Editing a nanobody against a Pontibacter lipocalin family protein

The target, a lipocalin family protein from Pontibacter: MKLTTIRSLLFALSILSFLTSCEKDEEDSELSRTELLTAETWNGDRILIGGQDAADYPGAANLVPDPKSLRITFNTDGTFTGQYTQNGQTIPASGNWELSEDEQTITGDFFGLASEAEIETLTTSNLNLTTTVQLPNFPFPLPAELRLVR

The starting binder, a nanobody: QVQLVESGGGSVQAGGSLRLSCAASGNTSSIKMMGWFRQGPGKEREGVASIFKRIGYTYYTDSVKGRFTISQDNAKNTIYLQMNSLKPEDTAMYFCAGGGLFVDDSGRFSPFDYWGRGTQVTVSS

This is the structural model for those sequences.
Amino acid sequence: MKLTTIRSLLFALSILSFLTSCEKDEEDSELSRTELLTAETWNGDRILIGGQDAADYPGAANLVPDPKSLRITFNTDGTFTGQYTQNGQTIPASGNWELSEDEQTITGDFFGLASEAEIETLTTSNLNLTTTVQLPNFPFPLPAELRLVR
Amino acid sequence: QVQLVESGGGSVQAGGSLRLSCAASGNTSSIKMMGWFRQGPGKEREGVASIFKRIGYTYYTDSVKGRFTISQDNAKNTIYLQMNSLKPEDTAMYFCAGGGLFVDDSGRFSPFDYWGRGTQVTVSS
């Protein structure tokens, strides 16, 4: 009788521990995509061109920004501000952004590289965008990925 | 040096299909992107479709989207262009091209170092 009561309490505490972990995950999953995007400034981590890190191309600094210099803040009023460094020059950026109706794509201006991107990953700490970029004197759009963190 | 050889061109009536092949040989490890271009009578050469060999990303010009499919067989160093629902406007010399996605001496991407001789596609109405 008392032994059964103790086992029930220990079982309930174990369930609460799992629920606490799920609550943290549920908080992340319950945030809207707009809330995740607008929570704070995103910092650049990597730019991939053709599936290859832009840092691995000699002379890429003439074509794409320094990946670690990317900064973008999405505001709830539909504006964004940001900056990036290219060829040693810091360039401010601003404009408007909008999620698509299905919330899978963002329109805006992504560091002068693209005006539209697909959201590949969006968490509290990661934003990975896939897009195509049109580089000068290149006959096809190039596949690109912008990886941002915070 | 890389050599590109196209095949599969020919004549077909409007609405028909053709499949082009482009086999690459030589030092092909330097090729990261391949594509198809075409030049119609009295027109400038234009890009048709492209593929990134490692990641399989594809691009199509608007006039062929939904009708043409680019694909690859990396074991054979070959790309294909499946052309369906052909129109007389698709009549052109079709060229295969390939390159390494490298930055040239002027700081630009130089995507296509190698070109085939072309294969003729003629679509009659």

The site includes target strand residues I49, T132, L142 and P143, helical N62 and L63, and loop residues G50 to Q52, Y57 to G59, L135 and F138 to P141. Numbering runs sequentially along each chain, without an antibody scheme. All structures and binding outcomes here come from computation, not measurement. The starting binder cannot be placed on the target with confidence.

1. The candidate has G to D at position 107, in CDR3, and is predicted to bind more strongly than the starting design. The aspartate only grazes target G59 and N62. With no reliable earlier pose to compare, these faint contacts do not explain the gain. D107 is carried forward.

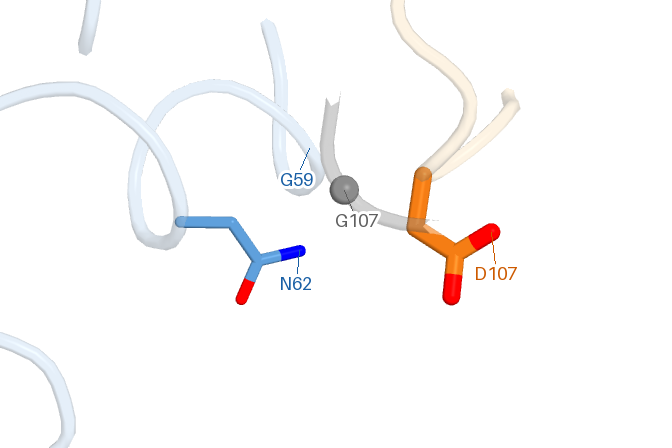
G to D at position 107 near target G59 and N62, with the old binder laid onto the new pose, the old side chain gray, the new one orange and target residues blue. Only one of the repeated predictions is pictured each time, with dashes for its possible hydrogen bonds; a bond that most other predictions lack is treated as absent in the text.

2. F to L at position 109, in CDR3, is expected to leave the binder about as able to bind. The phenylalanine rests against target L63, L135 and F138, while leucine keeps only L63, and binder F112 loses target F138. These hydrophobic contacts seem dispensable in this design. The edit is not kept.

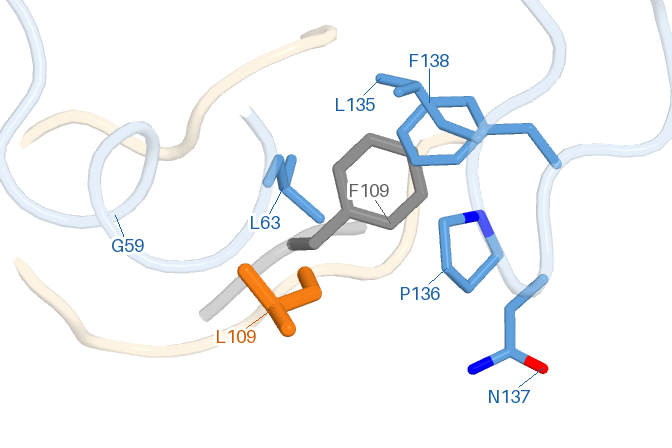
F to L at position 109, with target L63, L135 and F138 among the residues drawn.

3. With G to N at position 99 and D to G at position 107, both in CDR3, predicted binding improves. N99 lies against target F138, where glycine had no steady contact, and G107 skims target G59, N62 and L63. Binder F109 gains target I49 and L142, while binder K32, I55 and L101 lose target Q52, G50 and I49, respectively. Because position 107 has reverted, N99 alone accounts for the advance over the start, perhaps by giving the target's ring a side chain to lean on. This becomes the best design so far.

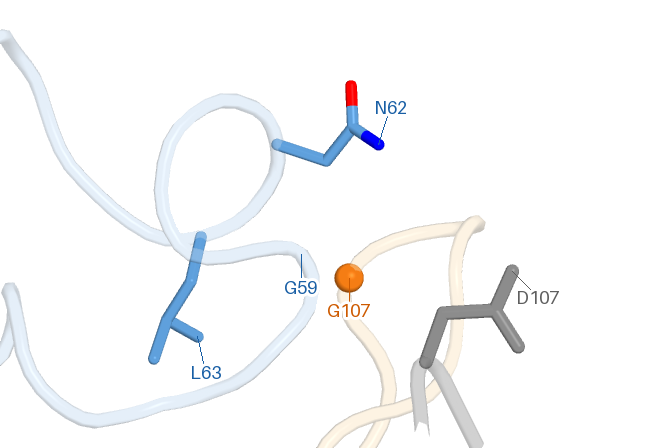
D to G at position 107 near target G59, N62 and L63, with the old binder laid onto the new pose.

4. The edits are V to Y at position 103 and D to S at position 104, in CDR3, and the modelled hold is looser. V103 had nestled against target Y57 and L63, and D104 had brushed target P58 and G59. Neither replacement makes steady contact. The binder gains contacts at target G50 and Q52 but loses others at I49, T132 and F138. Tyrosine may be too bulky here, though the edits cannot be separated. Both are dropped.

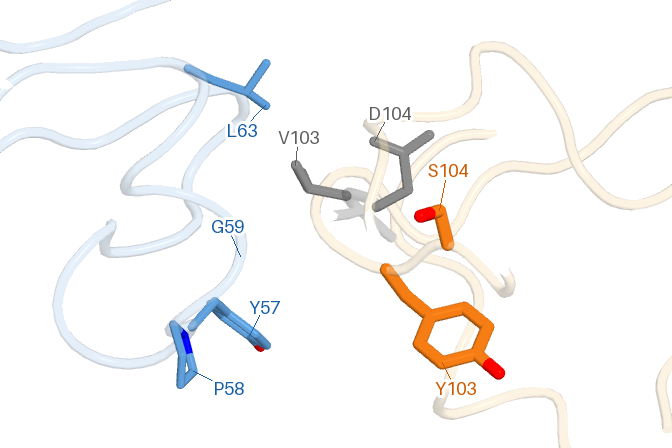
V to Y at position 103 and D to S at position 104, with target Y57, P58, G59 and L63.

5. With S to E at position 110, in CDR3, the candidate is predicted to bind about as strongly as the best design so far. Either side chain only just reaches target F138, which suggests a peripheral position with room for a charge. Binder Y57 loses target T132 at no apparent cost. S110 stays.

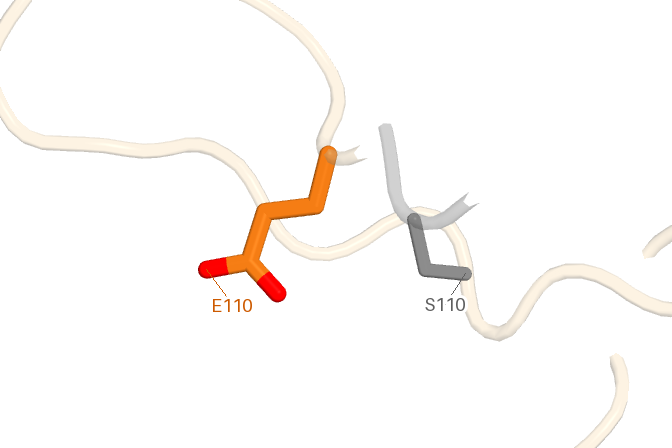
S to E at position 110, with no target residue close enough to be drawn.

6. F to L at position 112, in CDR3, is expected to make the binder less able to bind. The ring spans target F138, P139 and F140, but leucine reaches only P139. Binder L101 picks up target F138 without making up the loss. A broad aromatic face probably suits this run of phenylalanine and proline rings better. F112 stays.

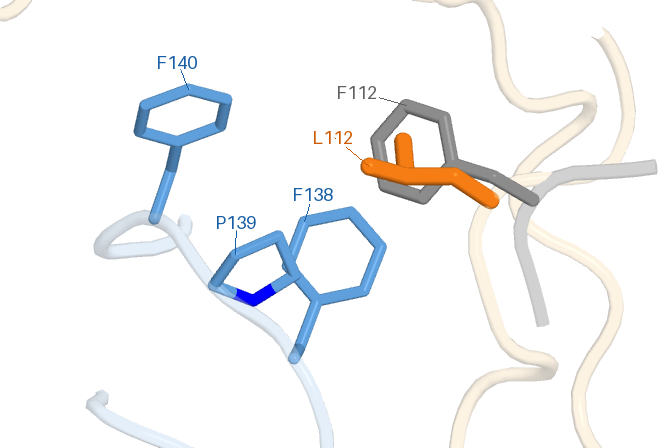
F to L at position 112, with target F138, P139 and F140.

7. Under D to M at position 104, predicted binding is impaired. Methionine settles against target Y57, replacing aspartate's light touch on target P58 and G59. The firmer contact does not explain the decline; aspartate may instead help shape CDR3. D104 stays.

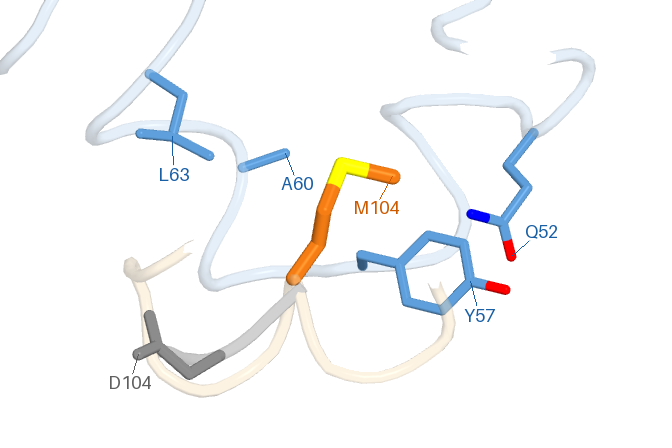
D to M at position 104 near target Q52, Y57, A60 and L63, with the old binder laid onto the new pose.

8. The edit is S to N at position 50, in CDR2, and the computed hold is looser. Both residues sit against target F140, but binder F112 loses target F138. That loss also occurs harmlessly in candidate 2, so the cause is unclear. S50 stays.

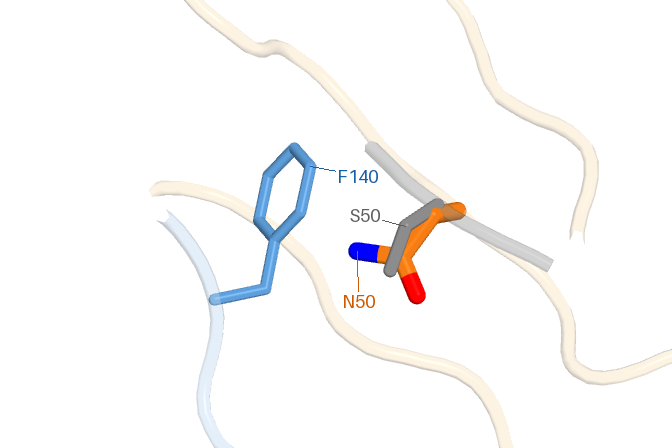
S to N at position 50, with target F140.

9. With M to Y at position 33, in CDR1, and D to E at position 105, in CDR3, the candidate is predicted to bind far more weakly. Tyrosine extends methionine's contact with target F138 to F140 and L142, and binder L101 gains target F138. Either acid at 105 merely grazes target N62. A rigid ring might crowd the interface, but the added contacts do not explain the drop, and neither edit is tested alone. Both are dropped.

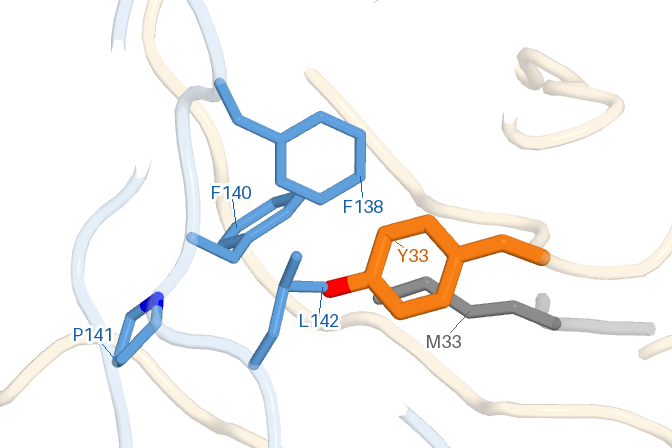
M to Y at position 33, with target F138, F140, P141 and L142.

10. Y to I at position 59, in CDR2, is expected to leave the binder much less able to bind. Tyrosine covers target F140 and P141, whereas isoleucine retains only P141, and binder Y57 loses target T132. The likely cost is the lost ring-to-ring contact with F140, which a shorter, branched side chain cannot supply. Y59 stays.

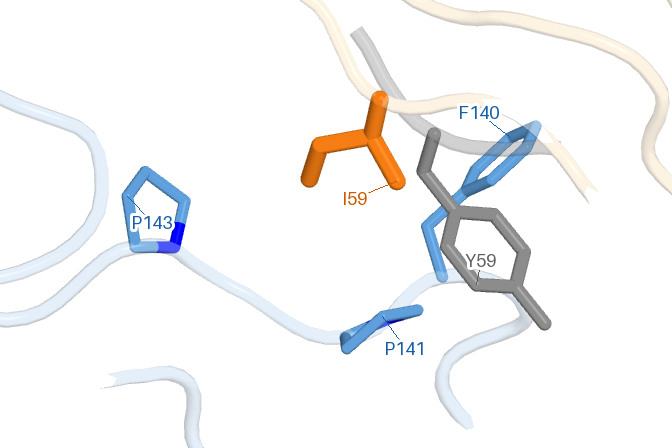
Y to I at position 59, with target F140, P141 and P143.

11. With D to E at position 104 and D to N at position 105, modelled binding is impaired. E104 leaves target P58 and G59 to brush target Y57, and N105 loses the touch on target N62. The binder gains contacts at target I49 and G50 but gives up others at T132 and F138. Keeping the charge at 104 does not protect this pair, although either edit could be responsible. Neither is kept.

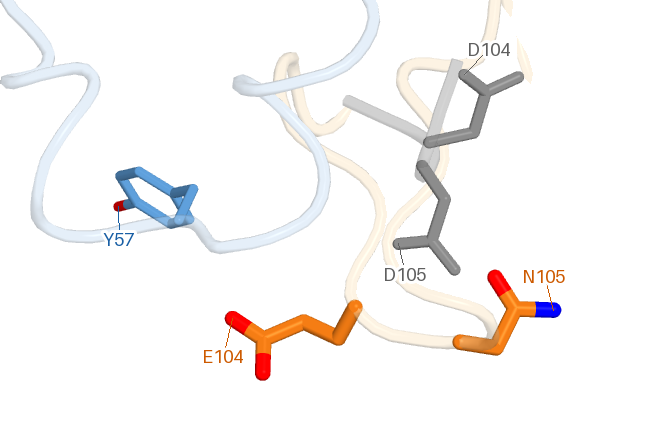
D to E at position 104 and D to N at position 105 near target Y57, with the old binder laid onto the new pose.

12. The edits are F to V at position 52, in CDR2, and L to V at position 101, in CDR3, and the predicted hold is essentially unchanged. V52 keeps target G50 and P143 but releases L142, which binder M33 takes up. V101 trades target Y57 for a faint touch on Q52. Binder F102 also meets target Q52, and binder D105 forms a backbone-to-backbone hydrogen bond with target G59. Gains and losses may cancel. Neither edit is kept.

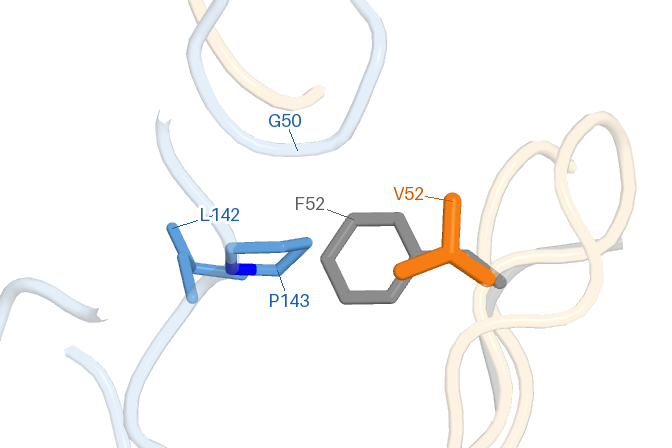
F to V at position 52, with target G50, L142 and P143.

13. With F to L at position 109, now alongside N99, the candidate is predicted to bind about as strongly as the best design so far. Leucine keeps target L135, F138 and L142 while losing target I49, Y57 and L63. As in candidate 2, a smaller hydrophobic side chain appears sufficient. F109 stays.

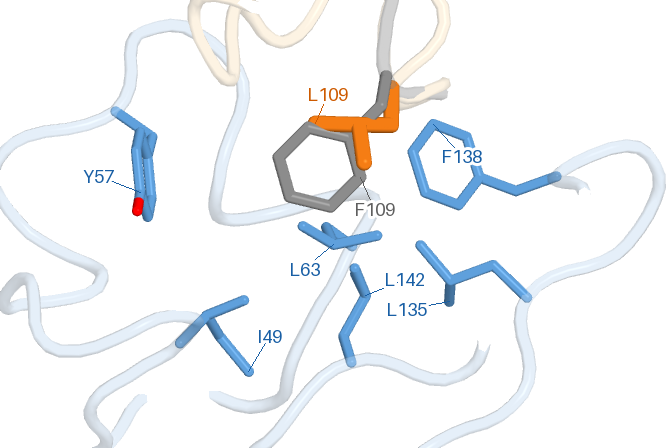
F to L at position 109, with target I49, Y57, L63, L135, F138 and L142.

14. I to Y at position 55, in CDR2, is expected to leave the binder about as able to bind. Tyrosine keeps target G51 and adds Q52. Binder Y57 shifts from target T132 to G50 and G51, and binder M33 gains target L142, but binder N99 loses target F138. The ring seems to rearrange contacts without net benefit. I55 stays.

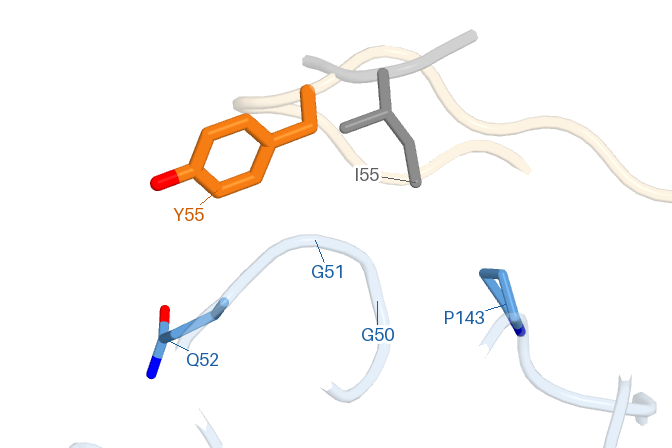
I to Y at position 55, with target G50, G51, Q52 and P143.

15. Under S to D at position 50, computed binding is preserved. Aspartate lies against target F140, as serine does. It is about the size of asparagine, so bulk alone cannot explain candidate 8, and the contacts leave the difference unresolved. S50 stays.

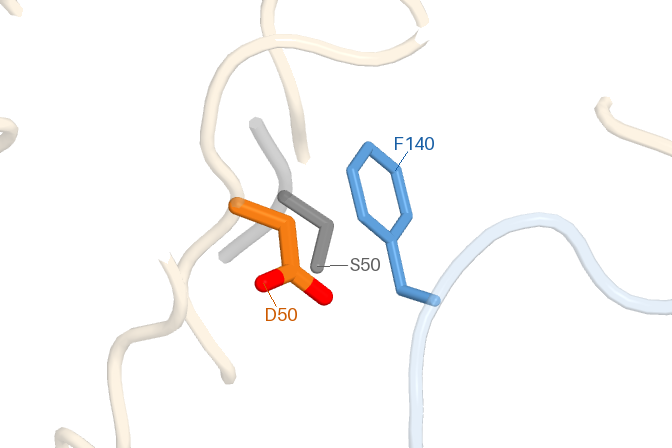
S to D at position 50, with target F140.

16. The edit is F to I at position 52, and the predicted hold is tighter. Isoleucine keeps target G50 and P143, binder M33 takes over target L142, and binder Y57 loses target T132. A branched aliphatic residue may fit better beside the target's glycine and proline. Candidate 12 shows the same handover of L142 without a gain, so isoleucine's extra carbon may matter, though the second edit there clouds the comparison. I52 is carried forward.

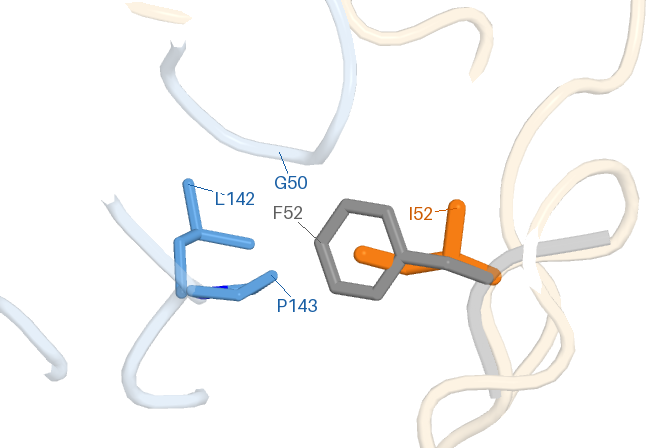
F to I at position 52, with target G50, L142 and P143.

The best design overall is candidate 16, which differs from the start by G to N at position 99 and F to I at position 52. It is predicted to bind far better than the start, with moderate confidence in the modelled interface.

Its sequence: QVQLVESGGGSVQAGGSLRLSCAASGNTSSIKMMGWFRQGPGKEREGVASIIKRIGYTYYTDSVKGRFTISQDNAKNTIYLQMNSLKPEDTAMYFCAGNGLFVDDSGRFSPFDYWGRGTQVTVSS

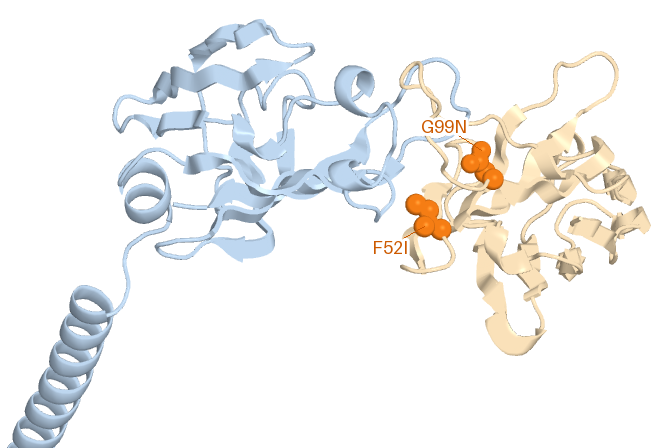
The whole final complex, with the target pale blue, the binder pale orange and the side chains that differ from the start as orange spheres.

The predictions favor a binder that surrounds the target's hydrophobic stretch from F138 to P143. They favor aromatic rings at binder positions 59 and 112, asparagine over glycine at 99 against target F138, and isoleucine at 52 against target G50 and P143. Binder M33 and framework F37 add hydrophobic cover, and binder S50 meets target F140, with aspartate also tolerated. Binder Y57 rests on target P143, and binder R54 hydrogen-bonds to the backbone of target G51, though neither is varied. Binder V103 and F109 cover target Y57 and L63, and position 109 accepts leucine too.

The predictions argue against I59, L112 or N50 in the binder, and against replacing its D104, since every candidate that does so fares worse. Binder Y33 with E105, and Y103 with S104, are disfavored as pairs. Extra contacts alone are a poor guide to predicted binding on this target.